User: The target is a PAS domain-containing protein from Streptomycetaceae: MSHPSPAAPEAAPPVPTGVGAAEWDLLTDSVRWSPEAYRLLGRDPLLGPLTLDQLPARLPEQDRPALRRLMTDVLVHGRARTGTVRILRPGGAPSTLRCAGRPVLDEDGRITALRLLLRAG
The starting binder is an 81-residue minibinder: MARKFEALDKAKTPEEVAEALRRFSGEGGNPAVLKALVRVVLKEEHEEAVEEFLRKTPGPVTFDDLPPEIQEALIKYFLER

Co-folded model of the target and the binder:
Amino acid sequence: MSHPSPAAPEAAPPVPTGVGAAEWDLLTDSVRWSPEAYRLLGRDPLLGPLTLDQLPARLPEQDRPALRRLMTDVLVHGRARTGTVRILRPGGAPSTLRCAGRPVLDEDGRITALRLLLRAG
Amino acid sequence: MARKFEALDKAKTPEEVAEALRRFSGEGGNPAVLKALVRVVLKEEHEEAVEEFLRKTPGPVTFDDLPPEIQEALIKYFLER
């Protein structure tokens, strides 16, 4: 069952200009992308965000294992990880992004969401 | 938390991986993570099984909740990583 987004989330630090934010909530299966994340990933915001299983298809096949390792490291070890990936563009060269994955933790230190920060690289 | 990561990192057989994943996702572990691992690690060859499972199963899951095809694929991933 989905639940409403928090009406008054704790104040997050501002995201720097040119940085996209994507968050996958593991408890609700909900996904939220900032507007810049849609631009950086080349996705029409009207289509909504991608789930974690859909995200690798936006990368060249040879980059997919590195993205998977970044995400599994965050999920299994609860530690921040960085990497570089390319995003497929129709009819053009892939765009390079720097990615920073990090866990969102509850009071007990359990991961409740995976957060990815993206910027042009 | 560290003990659960250590068991998965040290697992050398399918049975050891399965037991580590049960502990990681079960009582006292973090059941929210396992579904995310399924989404992240499984390849196109399991796409239909993963899509059906995710559609039918909202919320957190344990290792024993996973269909056998998905269980086997996760075990293989962690043995080969």
Where do they meet?

Model: Binder helix 3 lies across a hydrophobic patch formed by target L26, L52, M71, L75 and V76, with helices 1, 2 and 5 also reaching V76. Charged target residues, including D29, D53, R68 and R110, border the patch. All structures and outcomes here are computed predictions rather than measurements.

User: What do G29V and L37V do to the binder?

Model: This mutant underperforms the start in silico. Binder L37 rests against target T72, L75 and V76, whereas the shorter valine reaches only L75. Binder position 29 also loses its backbone hydrogen bond to target R110. Either loss could matter.

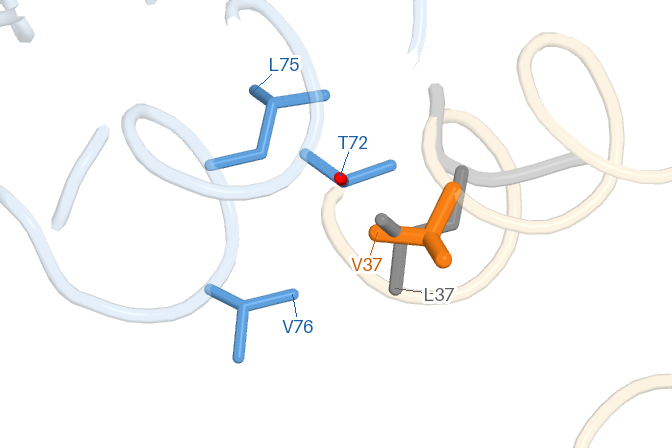
L37V beside target T72, L75 and V76, with the old side chain gray, the new one orange and target residues blue. Dashes in these pictures mark polar contacts in a single prediction; the description keeps to bonds found in a majority of the models.

User: And V40D?

Model: It underperforms by a wide margin in silico. Binder V40 nestles among target L52, R68, M71 and T72. The mutant cannot be placed reliably, plausibly because burying a carboxylate among largely nonpolar groups is costly.

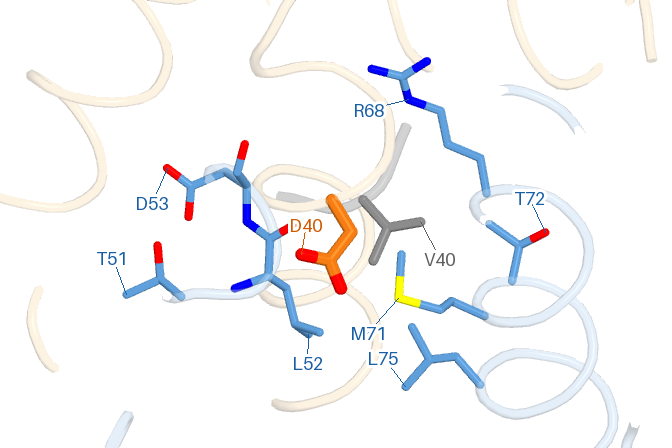
V40D laid onto the earlier design's pose, near target L52, R68, M71 and T72.

User: What about M1E with V40F?

Model: The pair underperforms in silico. Binder E1 gives up methionine's contact with target R110. F40 reaches target P56 and L67 but loses T72 and the backbone hydrogen bond to R68, while binder R39 loses its salt bridge to target D53. The ring may be too bulky here.

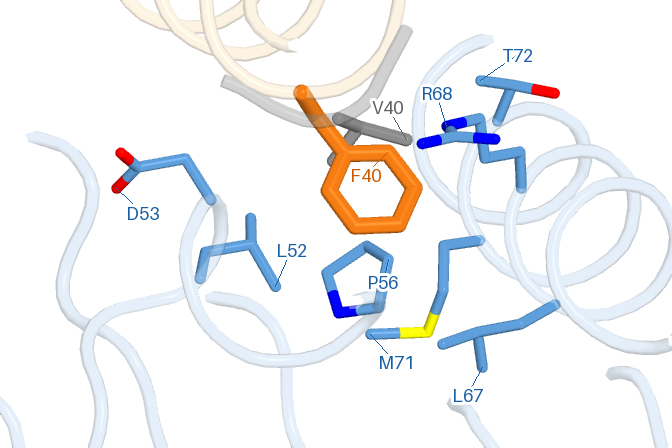
V40F among target L52, P56, L67, R68 and M71.

User: How do G29N and V40T fare?

Model: In silico, they underperform the start. Both positions keep their backbone hydrogen bonds, but binder T40 no longer packs against target R68 and T72. Threonine resembles valine in shape, so its polarity may be the problem, though G29N could contribute.

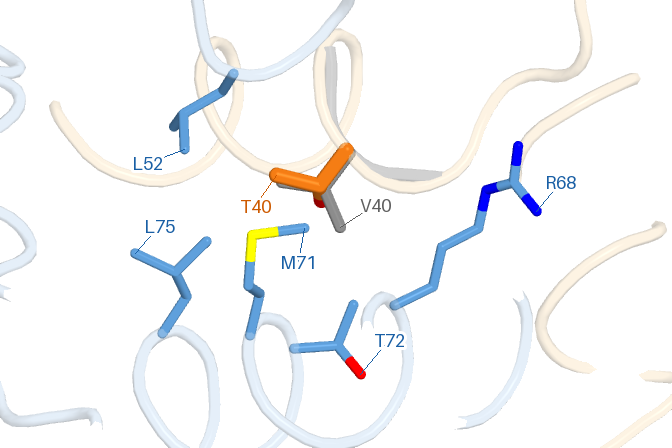
V40T near target L52, R68, M71 and T72.

User: What happens with F5T alone?

Model: It draws level in silico, so the start remains the incumbent. Threonine touches target V76 as phenylalanine does, suggesting that this contact needs no ring.

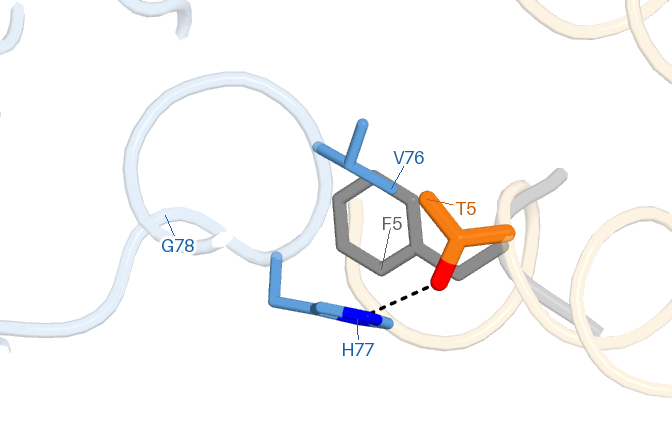
F5T beside target V76 and H77.

User: K35Q and R39K?

Model: This mutant underperforms in silico. Neutral binder Q35 loses the salt bridge to target D29. Binder K39 still pairs with that aspartate but lacks arginine's bridge to target D53 and contact with L52. Poorer pairing with this acidic edge is a likely cause.

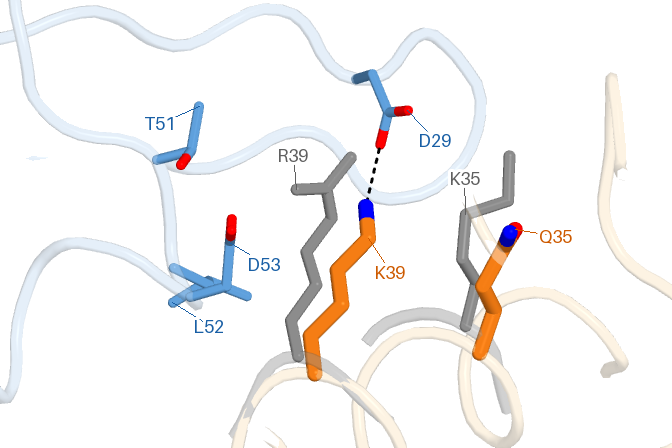
R39K and K35Q with target D29, L52 and D53.

User: How about L8F with L42F?

Model: Together they underperform in silico. Binder position 8 still meets target V76, and position 42 still only grazes target R68, so the contacts do not explain the decline.

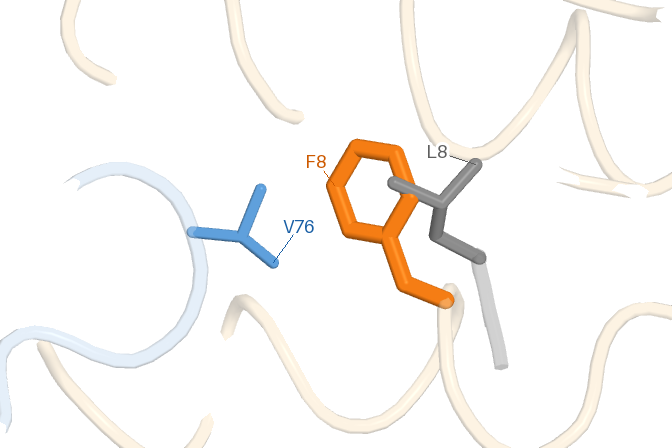
L8F next to target V76.

User: And F5L with L54E?

Model: The mutant underperforms the incumbent in silico. Binder L5 touches target H77 as well as V76, and position 54 has no lasting contact before or after. Binder A36 and R39 lose hydrophobic contacts, perhaps because a new charge in helix 4 unsettles helix 3.

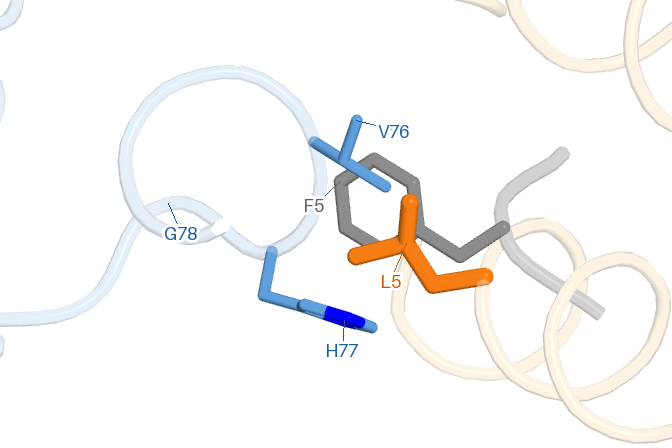
F5L beside target V76 and H77.

User: What comes of D9T and P60V?

Model: They roughly match the incumbent in silico and are not kept. Binder position 9 only brushes target H77 either way, and loop residue V60 just reaches target L27. Such marginal contacts seem to count for little.

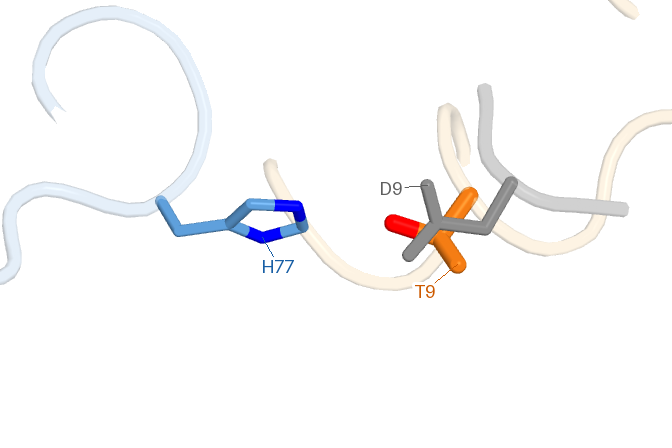
D9T near target H77.

User: What about F5L with V41D?

Model: This mutant outperforms in silico and becomes the incumbent. In helix 3, binder V41 only skims target R68 and T72, whereas aspartate hydrogen-bonds to T72, whose hydroxyl suits a polar partner. Binder L5 again adds target H77. Since F5L also appears in a losing mutant, V41D is a tempting explanation, but neither mutation is isolated.

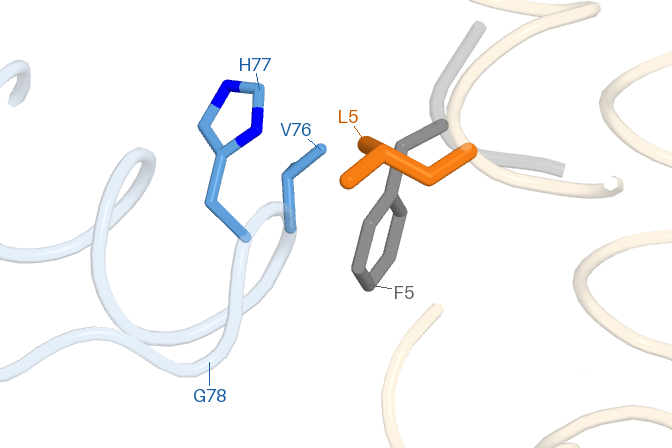
F5L with target V76, H77 and G78.

User: K35R and F78D on that background?

Model: They underperform heavily in silico. Binder R35 preserves the salt bridge to target D29, but D78 in helix 5 abandons phenylalanine's contact with target V76. Removing that hydrophobic cover is the likelier cause.

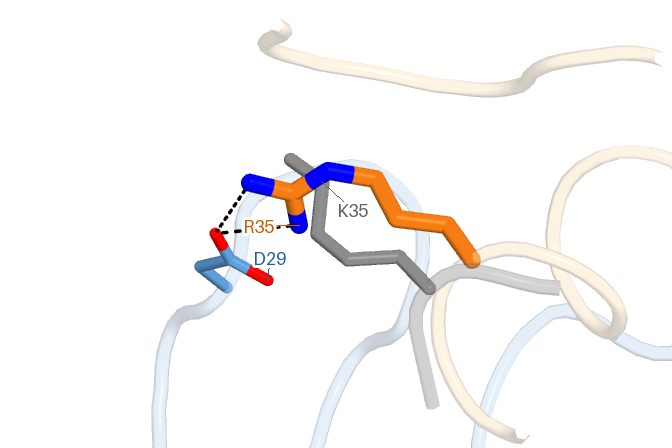
K35R facing target D29.

User: How do L5Y and N30D compare?

Model: They outperform the incumbent in silico, and both carry forward. Binder Y5 holds target V76 and H77 and adds a hydrogen bond to R79. Loop residue D30 keeps the hydrogen bond to the backbone of target I111 and leans on I111 instead of R110. Either mutation could supply the gain.

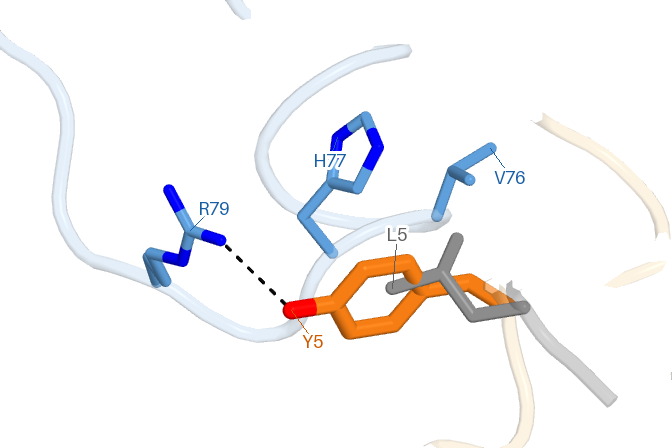
L5Y with target V76, H77 and R79.

User: And R3P with Y5F?

Model: The result is about even in silico, so the incumbent stays. Binder position 3 has no stable target contact either way. F5 retains the packing but loses the hydrogen bond to target R79, suggesting that bond is dispensable.

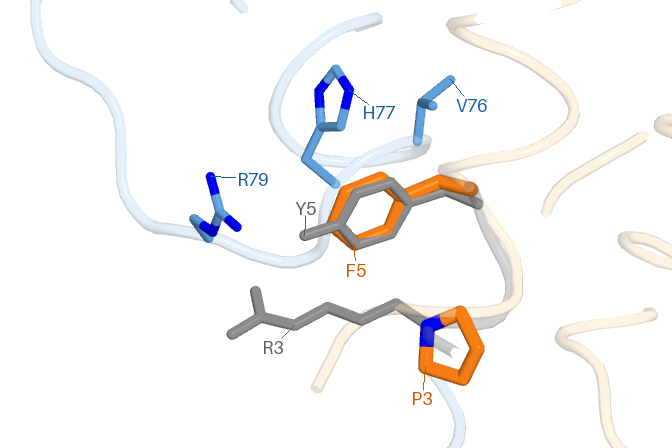
Y5F and R3P, with target V76, H77 and R79.

User: What do G29M and D41E do?

Model: This mutant underperforms sharply in silico. Binder E41 keeps aspartate's contacts with target T72. M29 loses the backbone hydrogen bond to target R110, which binder G28 picks up. The loop may rearrange without its flexible glycine, though the contacts hardly explain so large a drop.

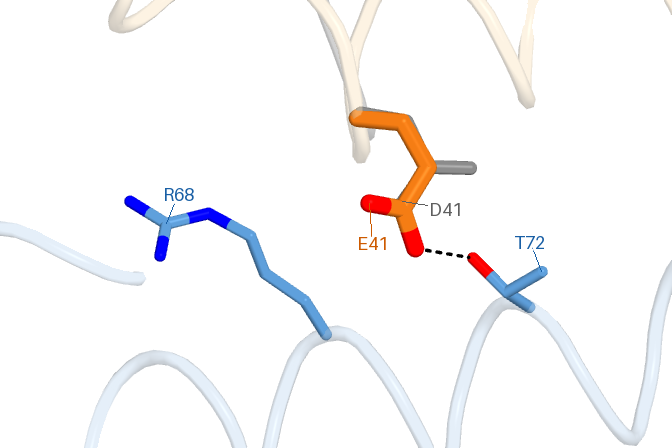
D41E near target R68 and T72.

User: K43Y by itself?

Model: It outperforms in silico and becomes the incumbent. Binder K43, in helix 3, forms a salt bridge with target D53; tyrosine gives that up but still lies against D53. With binder R39 already pairing with that aspartate, a ring may serve better than another flexible cation, although no new contact accounts for the gain.

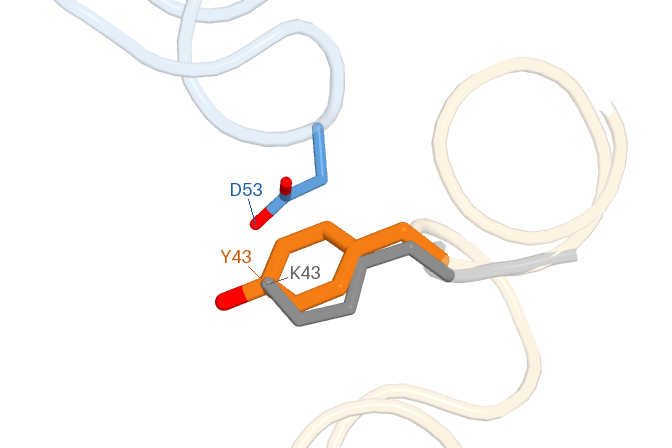
K43Y beside target D53.

User: What about E44K and F78R?

Model: In silico, the pair underperforms severely. Reversing the charge at binder position 44 removes a close approach to like-charged target E61, but also the salt bridge to R68. Binder R78 only grazes target V76, and binder D41 loses its hold on target T72. Both charge pairing and packing probably suffer.

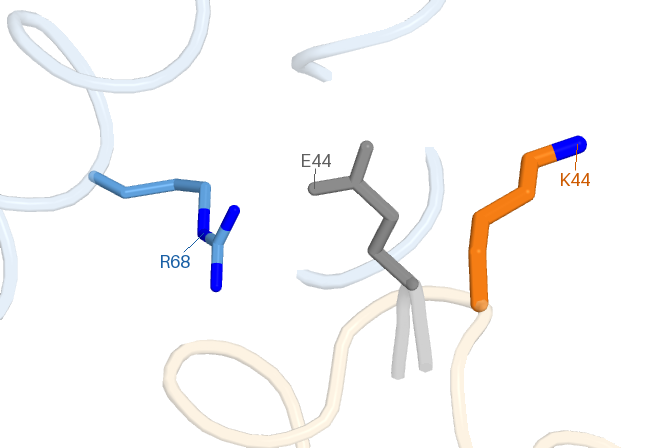
E44K near target R68.

User: G29Q with A32L?

Model: These underperform in silico. Binder Q29 makes a backbone hydrogen bond to target R110, and L32 touches target L26 and L27 as alanine does. However, binder K35 loses its salt bridge to target D29, perhaps because the larger side chains shift helix 3.

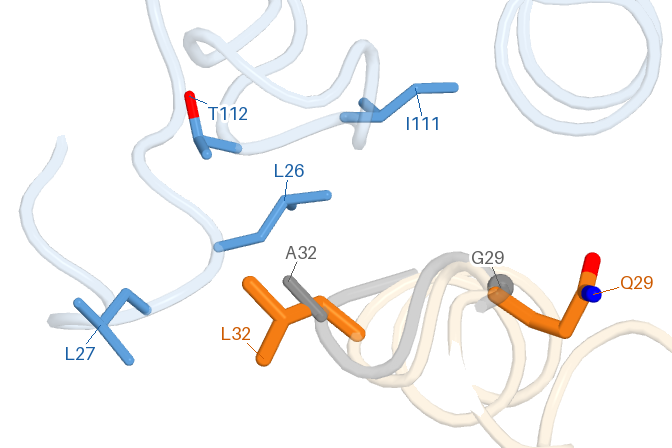
A32L and G29Q with target L26, L27 and I111.

User: And Y5L with L54N?

Model: The mutant greatly underperforms in silico. Binder L5 keeps target V76 but loses H77 and R79, while N54 gains a hydrogen bond to target D53. Both mutants with a polar position 54 fall behind, hinting that leucine supports the binder's fold, but both also carry L5.

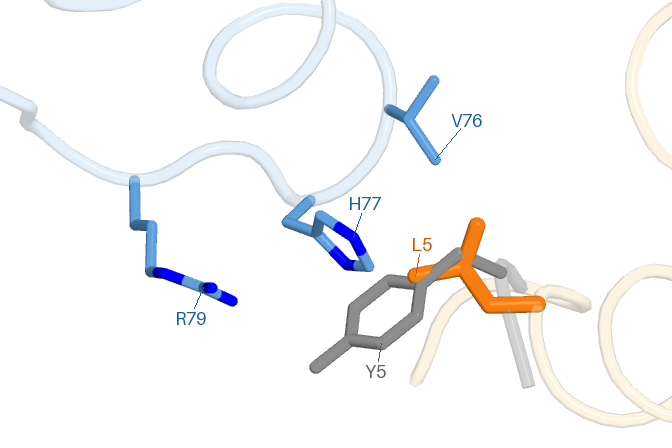
Y5L beside target V76, H77 and R79.

User: Which design is best overall?

Model: The one carrying F5Y, N30D, V41D and K43Y, which far outperforms the start in silico and has a confidently predicted interface: MARKYEALDKAKTPEEVAEALRRFSGEGGDPAVLKALVRVDLYEEHEEAVEEFLRKTPGPVTFDDLPPEIQEALIKYFLER

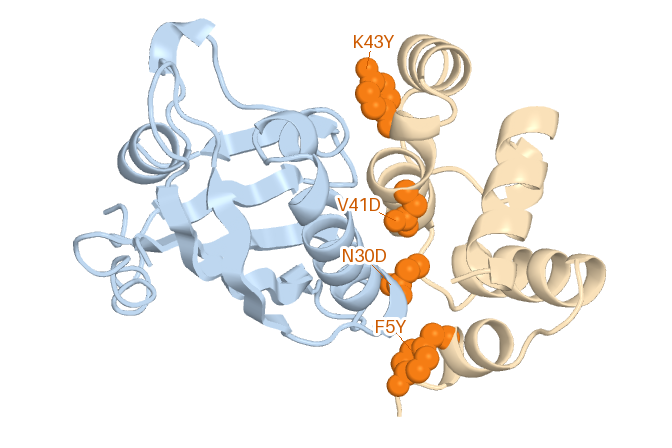
The final complex, with the target pale blue, the binder pale orange and side chains that differ from the start as orange spheres.

User: So what does this target want from a binder?

Model: The predictions favor a nonpolar face on binder helix 3: small A32 and A36 against target L26, V33 and L37 against target L75, and compact V40 against target L52 and M71. Binder F24 and F78 cover target V76, joined by position 5, where tyrosine and phenylalanine do about equally well.

Around that core, they favor matched polar partners: binder K35 and R39 for target D29, R39 also for target D53, binder D41 for target T72, binder E44 for target R68, and binder D30 for the backbone of target I111. At binder position 43, tyrosine is preferred to lysine.

The clearest thing to avoid is aspartate at binder position 40. Paired mutations also argue, less directly, against a bulky or polar residue there, a charge at 78, shortening L37, weakening the salt bridges of K35, R39 and E44, and replacing G29 or L54.